The surface this binder covers on its target, a bacterial MaoC-like domain-containing protein, has two parts: a helical patch rich in phenylalanine and leucine, and a stretch of strands where hydrophobic side chains lie beside charged ones. The binder is an 80-residue minibinder with two helices, the first spanning both parts.

Target sequence: MKLKVGDFYKEEFIITQEMVNQFAKLSGDKNPLHINKDFASKTKFKKPIVHGLFSVTSFGKIMGTKFPGSGSIHVNQNLSFKSPLYPDQKYYVYVELIRIIKDKHFGIFKTQIFDMKNKIIVDGTGIVRHETKL

Starting binder: KTATEMLEEYLEDWLANVEQMYASRDRRKADSEEFLVMMAPGEEKKEAARKANEVMMEEEQKQLKQEIAIVRSMLEQLRS

Here is the predicted structure of the unmutated complex.
Amino acid sequence: MKLKVGDFYKEEFIITQEMVNQFAKLSGDKNPLHINKDFASKTKFKKPIVHGLFSVTSFGKIMGTKFPGSGSIHVNQNLSFKSPLYPDQKYYVYVELIRIIKDKHFGIFKTQIFDMKNKIIVDGTGIVRHETKL
Amino acid sequence: KTATEMLEEYLEDWLANVEQMYASRDRRKADSEEFLVMMAPGEEKKEAARKANEVMMEEEQKQLKQEIAIVRSMLEQLRS
């Protein structure tokens, strides 16, 4: 069934500090801003923040498995990090189809992360090709 | 769920996505070029878009290979 402009997917998530610490060790990105409470307290963030790349892994999953789902070709992704994402807090990812390029099977998707007060944390646009749903 | 279980799910999803992106790299390169050329005004900009796409997709391919190796290593360590 073809998707329509305005169709969307929404999902809540939490990244814990323990996950961030394990990720830092496993990935080798041990920047103290993410893992050291005393260091982070002296920055404008005041406490550790999640690695930017780690926080946005959900966009690829959603587009590839949920919306549009299997068969998606993720062609391009732009991202803007508007605010830090803090460990142990609830956020939601929002993906909305905002444009279809007819007869070319491309969709332009708004890809965002919000806190539970609807403050934007990550903003972006994904371009996806899907032969049957777009 | 424990933090370890949650991290494992994240890494599994990440790995599946990047493996699919790598496997489809040639098709994605062609689709990306088609999209960028379509959006570029005039032949000069279209040719610039083709050249930019070639460089961009070559770099993406290298990054995906590195990402797959790193995520696989992280999963192996987490499960040991």

Every structure and binding effect here is computed rather than measured. Each step makes a few replacements in the baseline, meaning the best design so far.

## Step 1: S24Q, M74L, Q77K

My guess from the prediction is that these replacements strengthen binding greatly, and all three carry forward. Gln24 grazes target Ser72 and Ile73, while on helix 2, Leu74 loses target Phe23 and Lys77 only brushes target Leu26. Those changes hardly explain the gain, which may reflect new hydrogen bonds from binder Tyr10 and Arg28 to the target backbone.

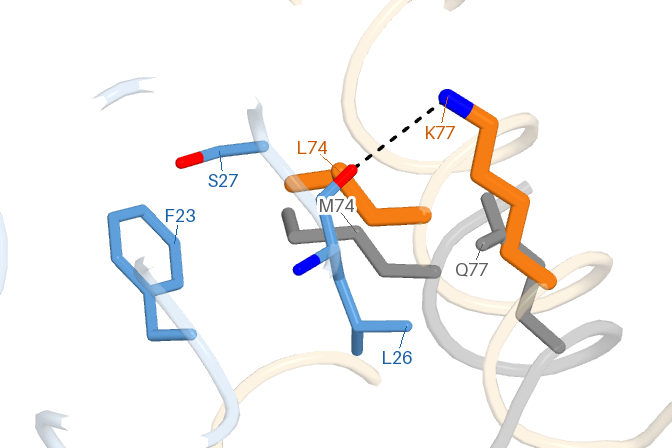
M74L and Q77K near target Phe23, Leu26 and Ser27, with old side chains gray, new ones orange and target residues blue. Throughout, dashed lines are the polar contacts of just the one model drawn; the text follows the consensus of the predictions, so the two can differ.

## Step 2: Y10K, F35I

Modelled with the target, this variant seems a far weaker binder. In the baseline, Tyr10 packs against and hydrogen-bonds to target Phe54 and Thr57, while Phe35 rests on target Ile101, Phe106 and Ile127. The variant cannot be placed reliably, perhaps because both patches lose an aromatic partner.

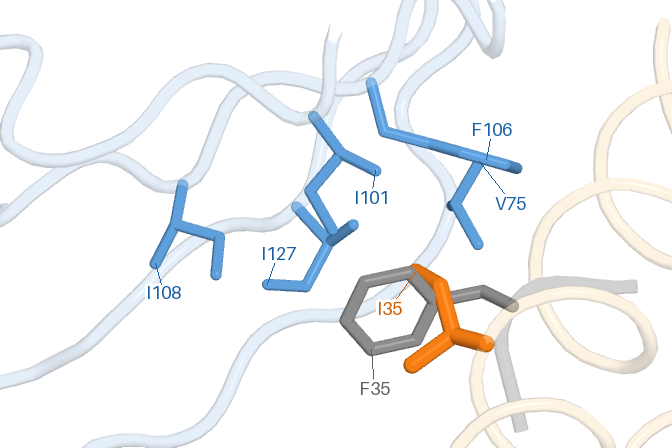
F35I overlaid on the baseline pose, near target Ile101, Phe106 and Ile127.

## Step 3: S32V, F35M, M39I

This variant is expected to bind much less tightly than the baseline. No dependable pose emerges. Binder Ser32 and Met39 only skim the strands, so I suspect the exchange of Phe35's flat ring for a flexible chain, though β-branched valine and isoleucine also suit helices poorly.

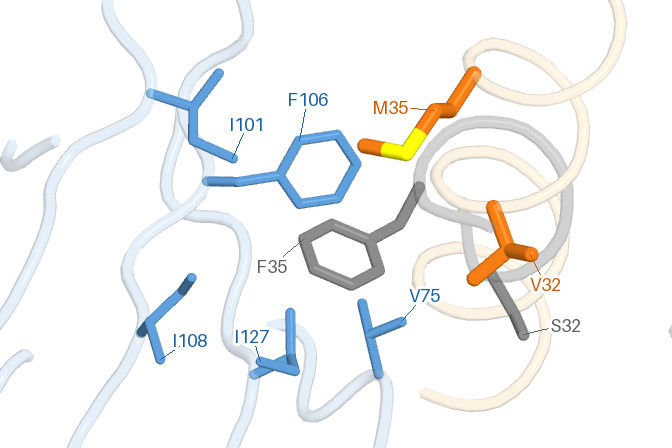
F35M and S32V overlaid on the baseline pose, near target Val75, Phe106 and Ile127.

## Step 4: Y10R, I70L

The prediction for this pair suggests far better binding, and it becomes the baseline. Arg10 gives up tyrosine's backbone hydrogen bonds but keeps contact with target Phe54 and Thr57 and adds target Ile15 and Met19. Its long stem plausibly suits that greasy patch while its tip hydrogen-bonds. Position 70 makes no steady contact before or after, but may help indirectly, since nearby binder Leu74 now reaches target Phe23.

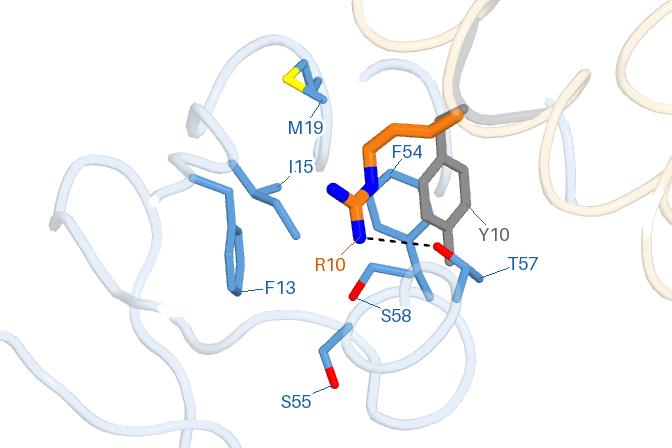
Y10R among target Ile15, Met19, Phe54 and Thr57.

## Step 5: W14F, R27K, L78V

With these three, computed binding comes out much weaker than for the baseline. Lys27 preserves the salt bridge to target Glu131, and Val78 still meets target Leu26. Phe14 keeps target Leu53 and Thr57 but, unlike tryptophan, misses target Phe23, as binder Leu74 now does too. The smaller ring is the likeliest cause.

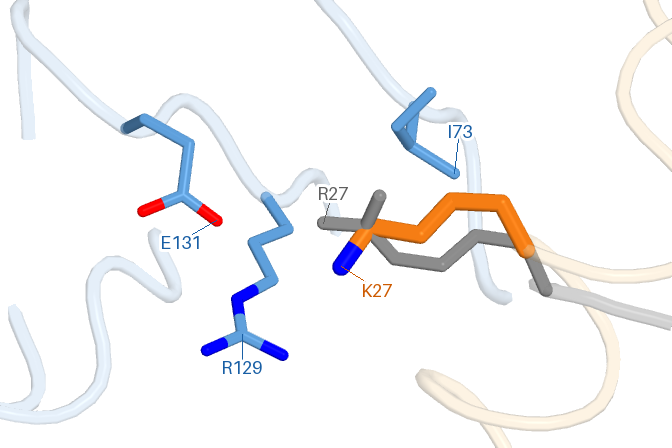
R27K beside target Ile73, Arg129 and Glu131.

## Step 6: L7N, N17L

My reading of the model is that this pair weakens binding sharply. Leu7 lies against target Gln22, Phe23 and Phe54, whereas Asn7 leaves both rings and hydrogen-bonds to target Met19 and Gln22. Polar bonds probably cannot repay that lost hydrophobic burial. Leu17 sits on target Gly60 just as asparagine does.

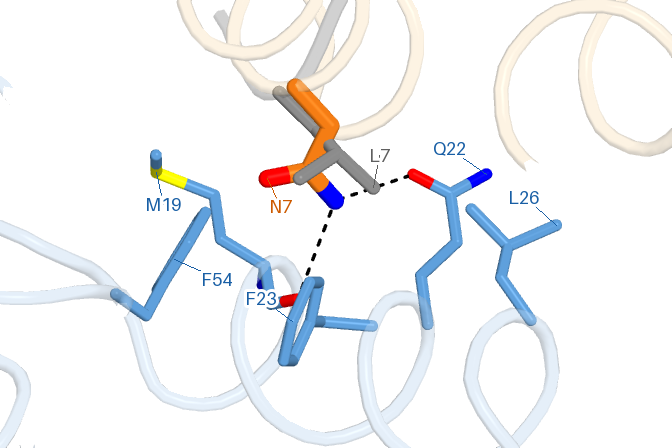
L7N among target Met19, Gln22, Phe23 and Phe54.

## Step 7: N17H, L74F

In the modelled complex, this variant seems no different as a binder, so the baseline stays. His17 keeps target Gly60 and adds target His74. Binder Phe74 covers the same target residues as leucine, Phe23, Leu26 and Ser27, so extra bulk apparently buys little.

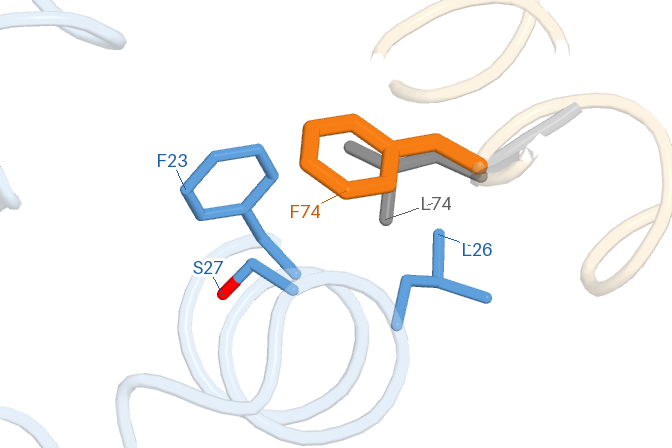
L74F against target Phe23, Leu26 and Ser27.

## Step 8: S32N, F35S, L78G

By prediction, this variant should bind far less tightly. Its placement is uncertain, leaving only the old contacts as clues. Ser35 lacks the ring that covers target Phe106, Ile108 and Ile127, and Gly78 has no side chain for target Leu26. Both losses probably outweigh altering Ser32's faint contact with target Val75.

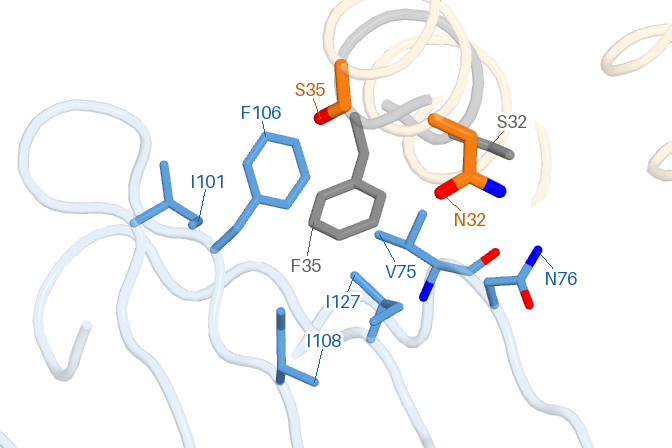
F35S and S32N overlaid on the baseline pose, near target Val75, Phe106 and Ile108.

## Step 9: Q20N, F35Y, M39K

Modelling these replacements suggests poorer binding. Tyr35 stays on target Phe106 and Ile127 but trades Ile108 for Ile101, perhaps because its hydroxyl fits badly among hydrophobic neighbours. Asn20 and Lys39 lose light contacts with target Ser72 and Arg99, and binder Met38 leaves target Phe106, so the blame may be shared.

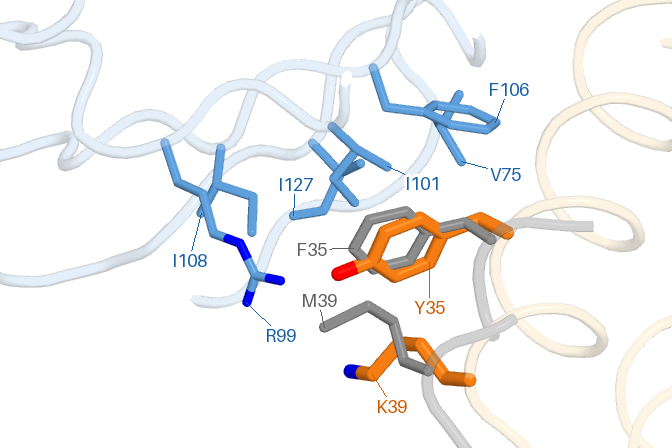
F35Y and M39K near target Arg99, Ile101, Phe106 and Ile108.

## Step 10: D31Y, E44A, L74M

With this set, predicted binding comes out stronger, and all three join the baseline. Asp31 forms a salt bridge with target Arg129; Tyr31 hydrogen-bonds to it instead and spreads over target Ile73, Val75 and Phe106. That packing may offset the lost salt bridges, including those of binder Arg27 to target Glu131 and binder Glu34 to Arg129. Position 44 stays off the target, and the restored Met74 keeps leucine's partners.

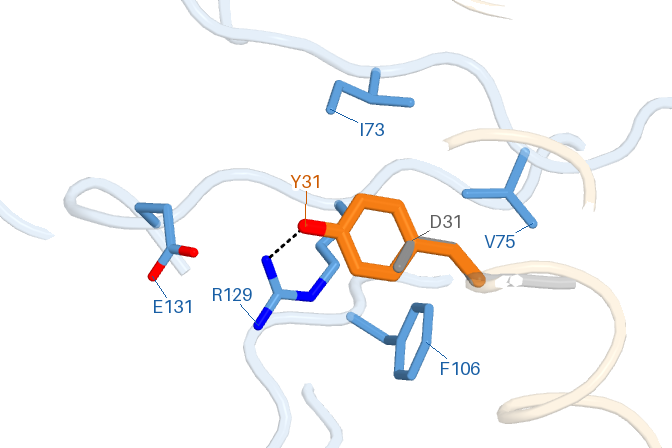
D31Y against target Ile73, Val75, Phe106 and Arg129.

## Step 11: Q24I, E34F, M56Q

I expect from the model that this trio weakens binding severely. There is no trustworthy pose to inspect. Binder Gln24 and Met56 make only glancing contacts, which points to Glu34: it rests on target Phe106 and pairs with target Lys104, a salt bridge phenylalanine cannot form.

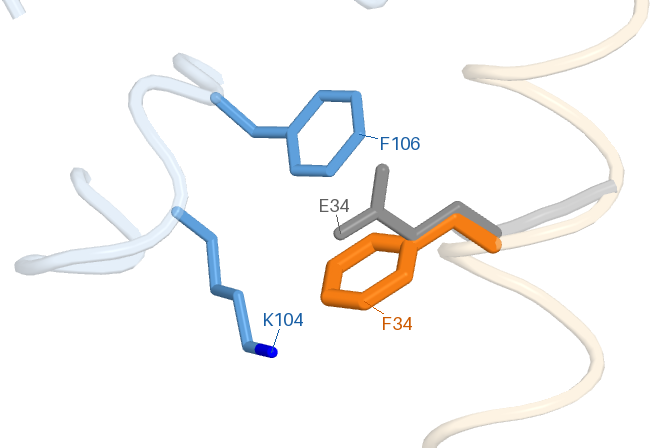
E34F overlaid on the baseline pose, beside target Lys104 and Phe106.

## Step 12: M38D, M74S

As modelled, this variant seems about as good a binder as the baseline, which is retained. Position 38 shifts from target Ile101 to Lys104, and Ser74 keeps target Leu26 while losing Phe23 and Ser27. Neither methionine looks essential, though new contacts from binder Arg10 and Trp14 to target Phe54 may compensate.

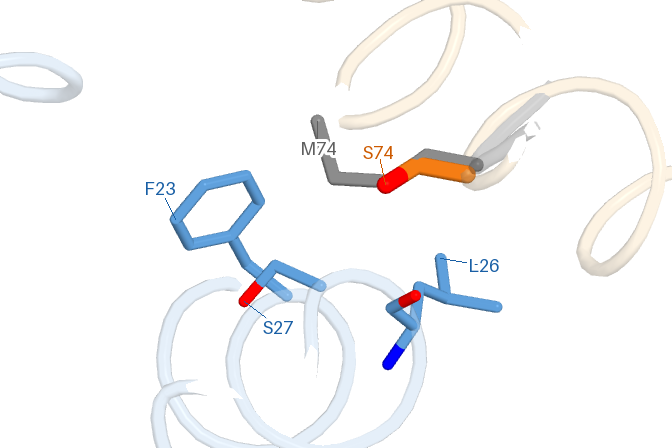
M74S near target Phe23, Leu26 and Ser27.

## Step 13: E34W, M74E

This pair is predicted to hold the target much less tightly. The binder finds no convincing position. Trp34 removes the charge that pairs with target Lys104, and Glu74 would put a carboxylate beside hydrophobic target Phe23 and Leu26. Either could be responsible.

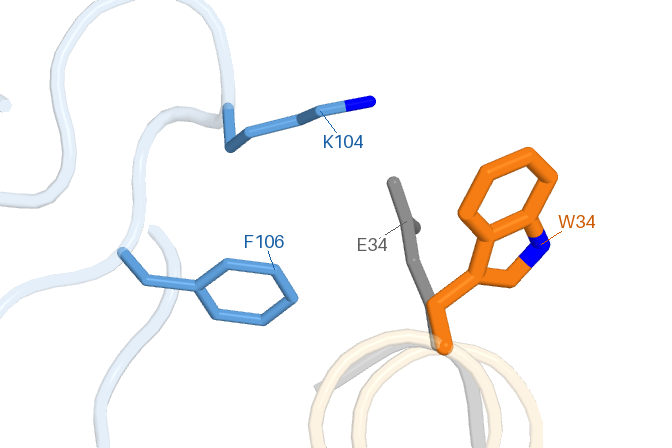
E34W overlaid on the baseline pose, beside target Lys104 and Phe106.

## Step 14: A3T, R10L, W14T

The calculation suggests poorer binding for this variant. Thr3 adds a hydrogen bond to target Glu18, but Leu10 keeps only target Phe54, dropping Ile15. Thr14 merely brushes target Thr57, where tryptophan also covers Phe23 and Leu53. Shorter side chains probably leave the helical patch underfilled.

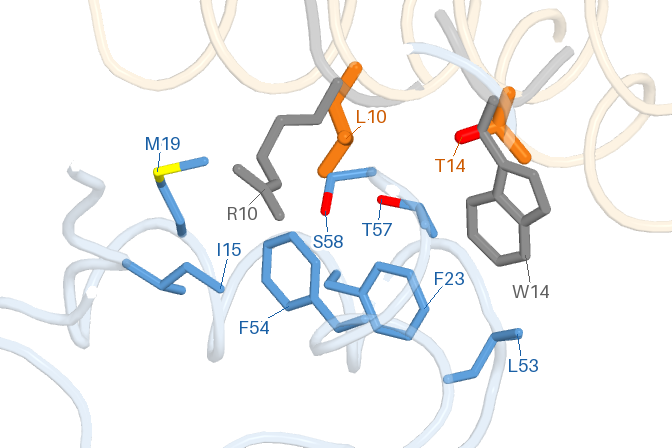
R10L and W14T near target Ile15, Phe23, Leu53, Phe54 and Thr57.

## Step 15: L11W, N17L, F35L

With these replacements, predicted binding comes out far weaker. The new contacts cannot be assigned reliably. Trp11 might crowd target Phe23, which leucine already touches; Leu17 removes a polar group beside target Gly60; and Leu35 may cover target Phe106 and the surrounding isoleucines less well than a ring.

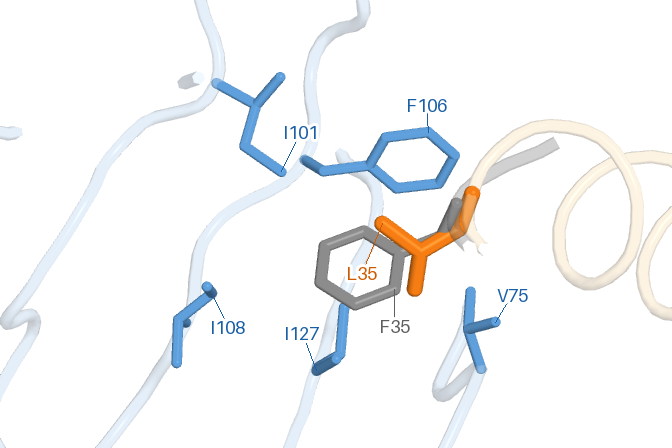
F35L near target Ile101, Phe106, Ile108 and Ile127.

## Step 16: Y31A, E34D

My guess from the model is that this pair leaves binding about unchanged, so the baseline stands. Of tyrosine's partners, Ala31 keeps only target Arg129, while Asp34 moves its salt bridge from target Lys104 to Arg129. Binder Gln24 and Arg27 settle onto target Ile73, plausibly making up for the missing ring.

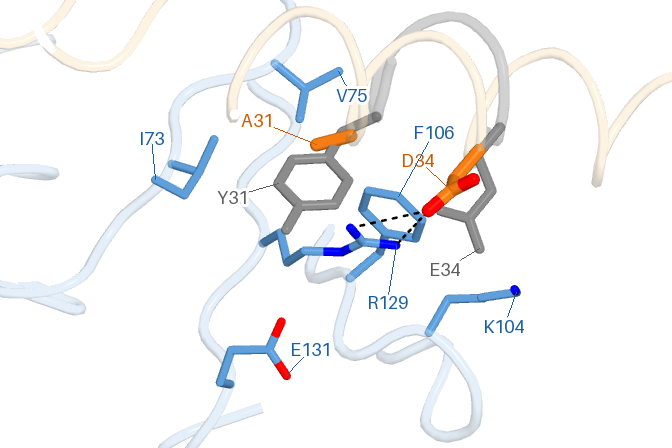
Y31A and E34D near target Ile73, Lys104, Phe106 and Arg129.

## Step 17: D13L, R28A

This variant is expected to bind less tightly than the baseline. Leu13 still touches target Lys61 but loses aspartate's salt bridge, and Ala28 loses arginine's hydrogen bond to the backbone of target His74. At least one of these polar links probably matters.

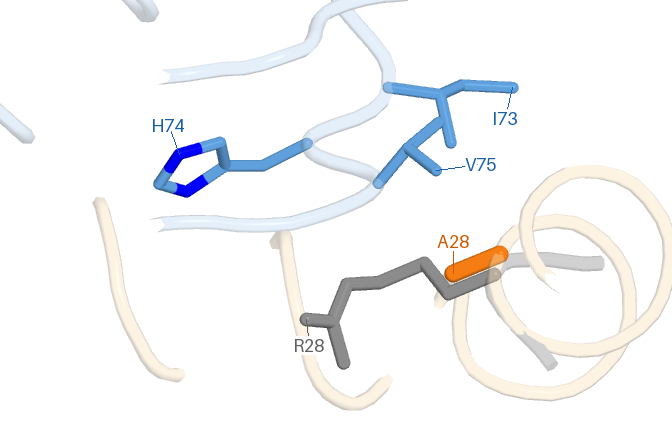
R28A beside target Ile73, His74 and Val75.

## What this target wants

The best design overall comes from step 10. It carries Y10R, S24Q, D31Y, E44A, I70L and Q77K, and is predicted to bind far better than the start, with a confidently modelled interface.

Final binder: KTATEMLEERLEDWLANVEQMYAQRDRRKAYSEEFLVMMAPGEAKKEAARKANEVMMEEEQKQLKQEIALVRSMLEKLRS

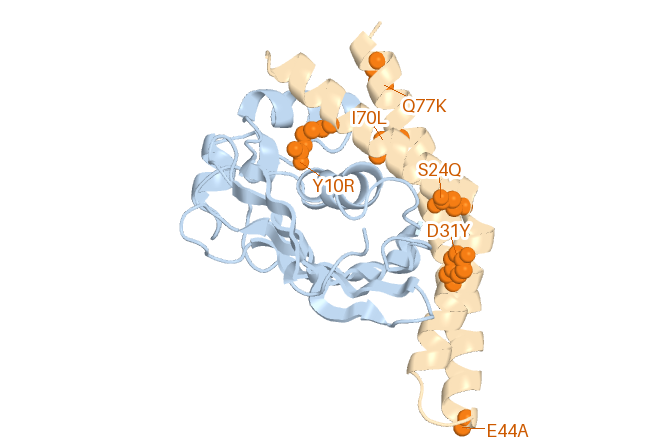
The final complex, with the target pale blue, the binder pale orange and side chains that differ from the start as orange spheres.

Since replacements always come in groups, preferences at single positions are inferences. On the target's helical patch, the predictions favor hydrophobic Leu7, long Arg10 and large Trp14 from the binder, covering target Phe23 and Phe54. On the strands they favor binder Phe35, as every variant replacing it fares worse. Around these anchors they favor binder Asp13 facing target Lys61, Arg28 reaching the target backbone, and an acid at 34 for target Lys104 or Arg129.

Binder position 31 accepts tyrosine, or alanine alongside Asp34, and position 74 tolerates uncharged side chains from serine to phenylalanine. The predictions argue against shrinking Trp14, replacing Phe35, making position 7 polar, putting an aromatic ring at 34 and, less certainly, placing an acid at 74.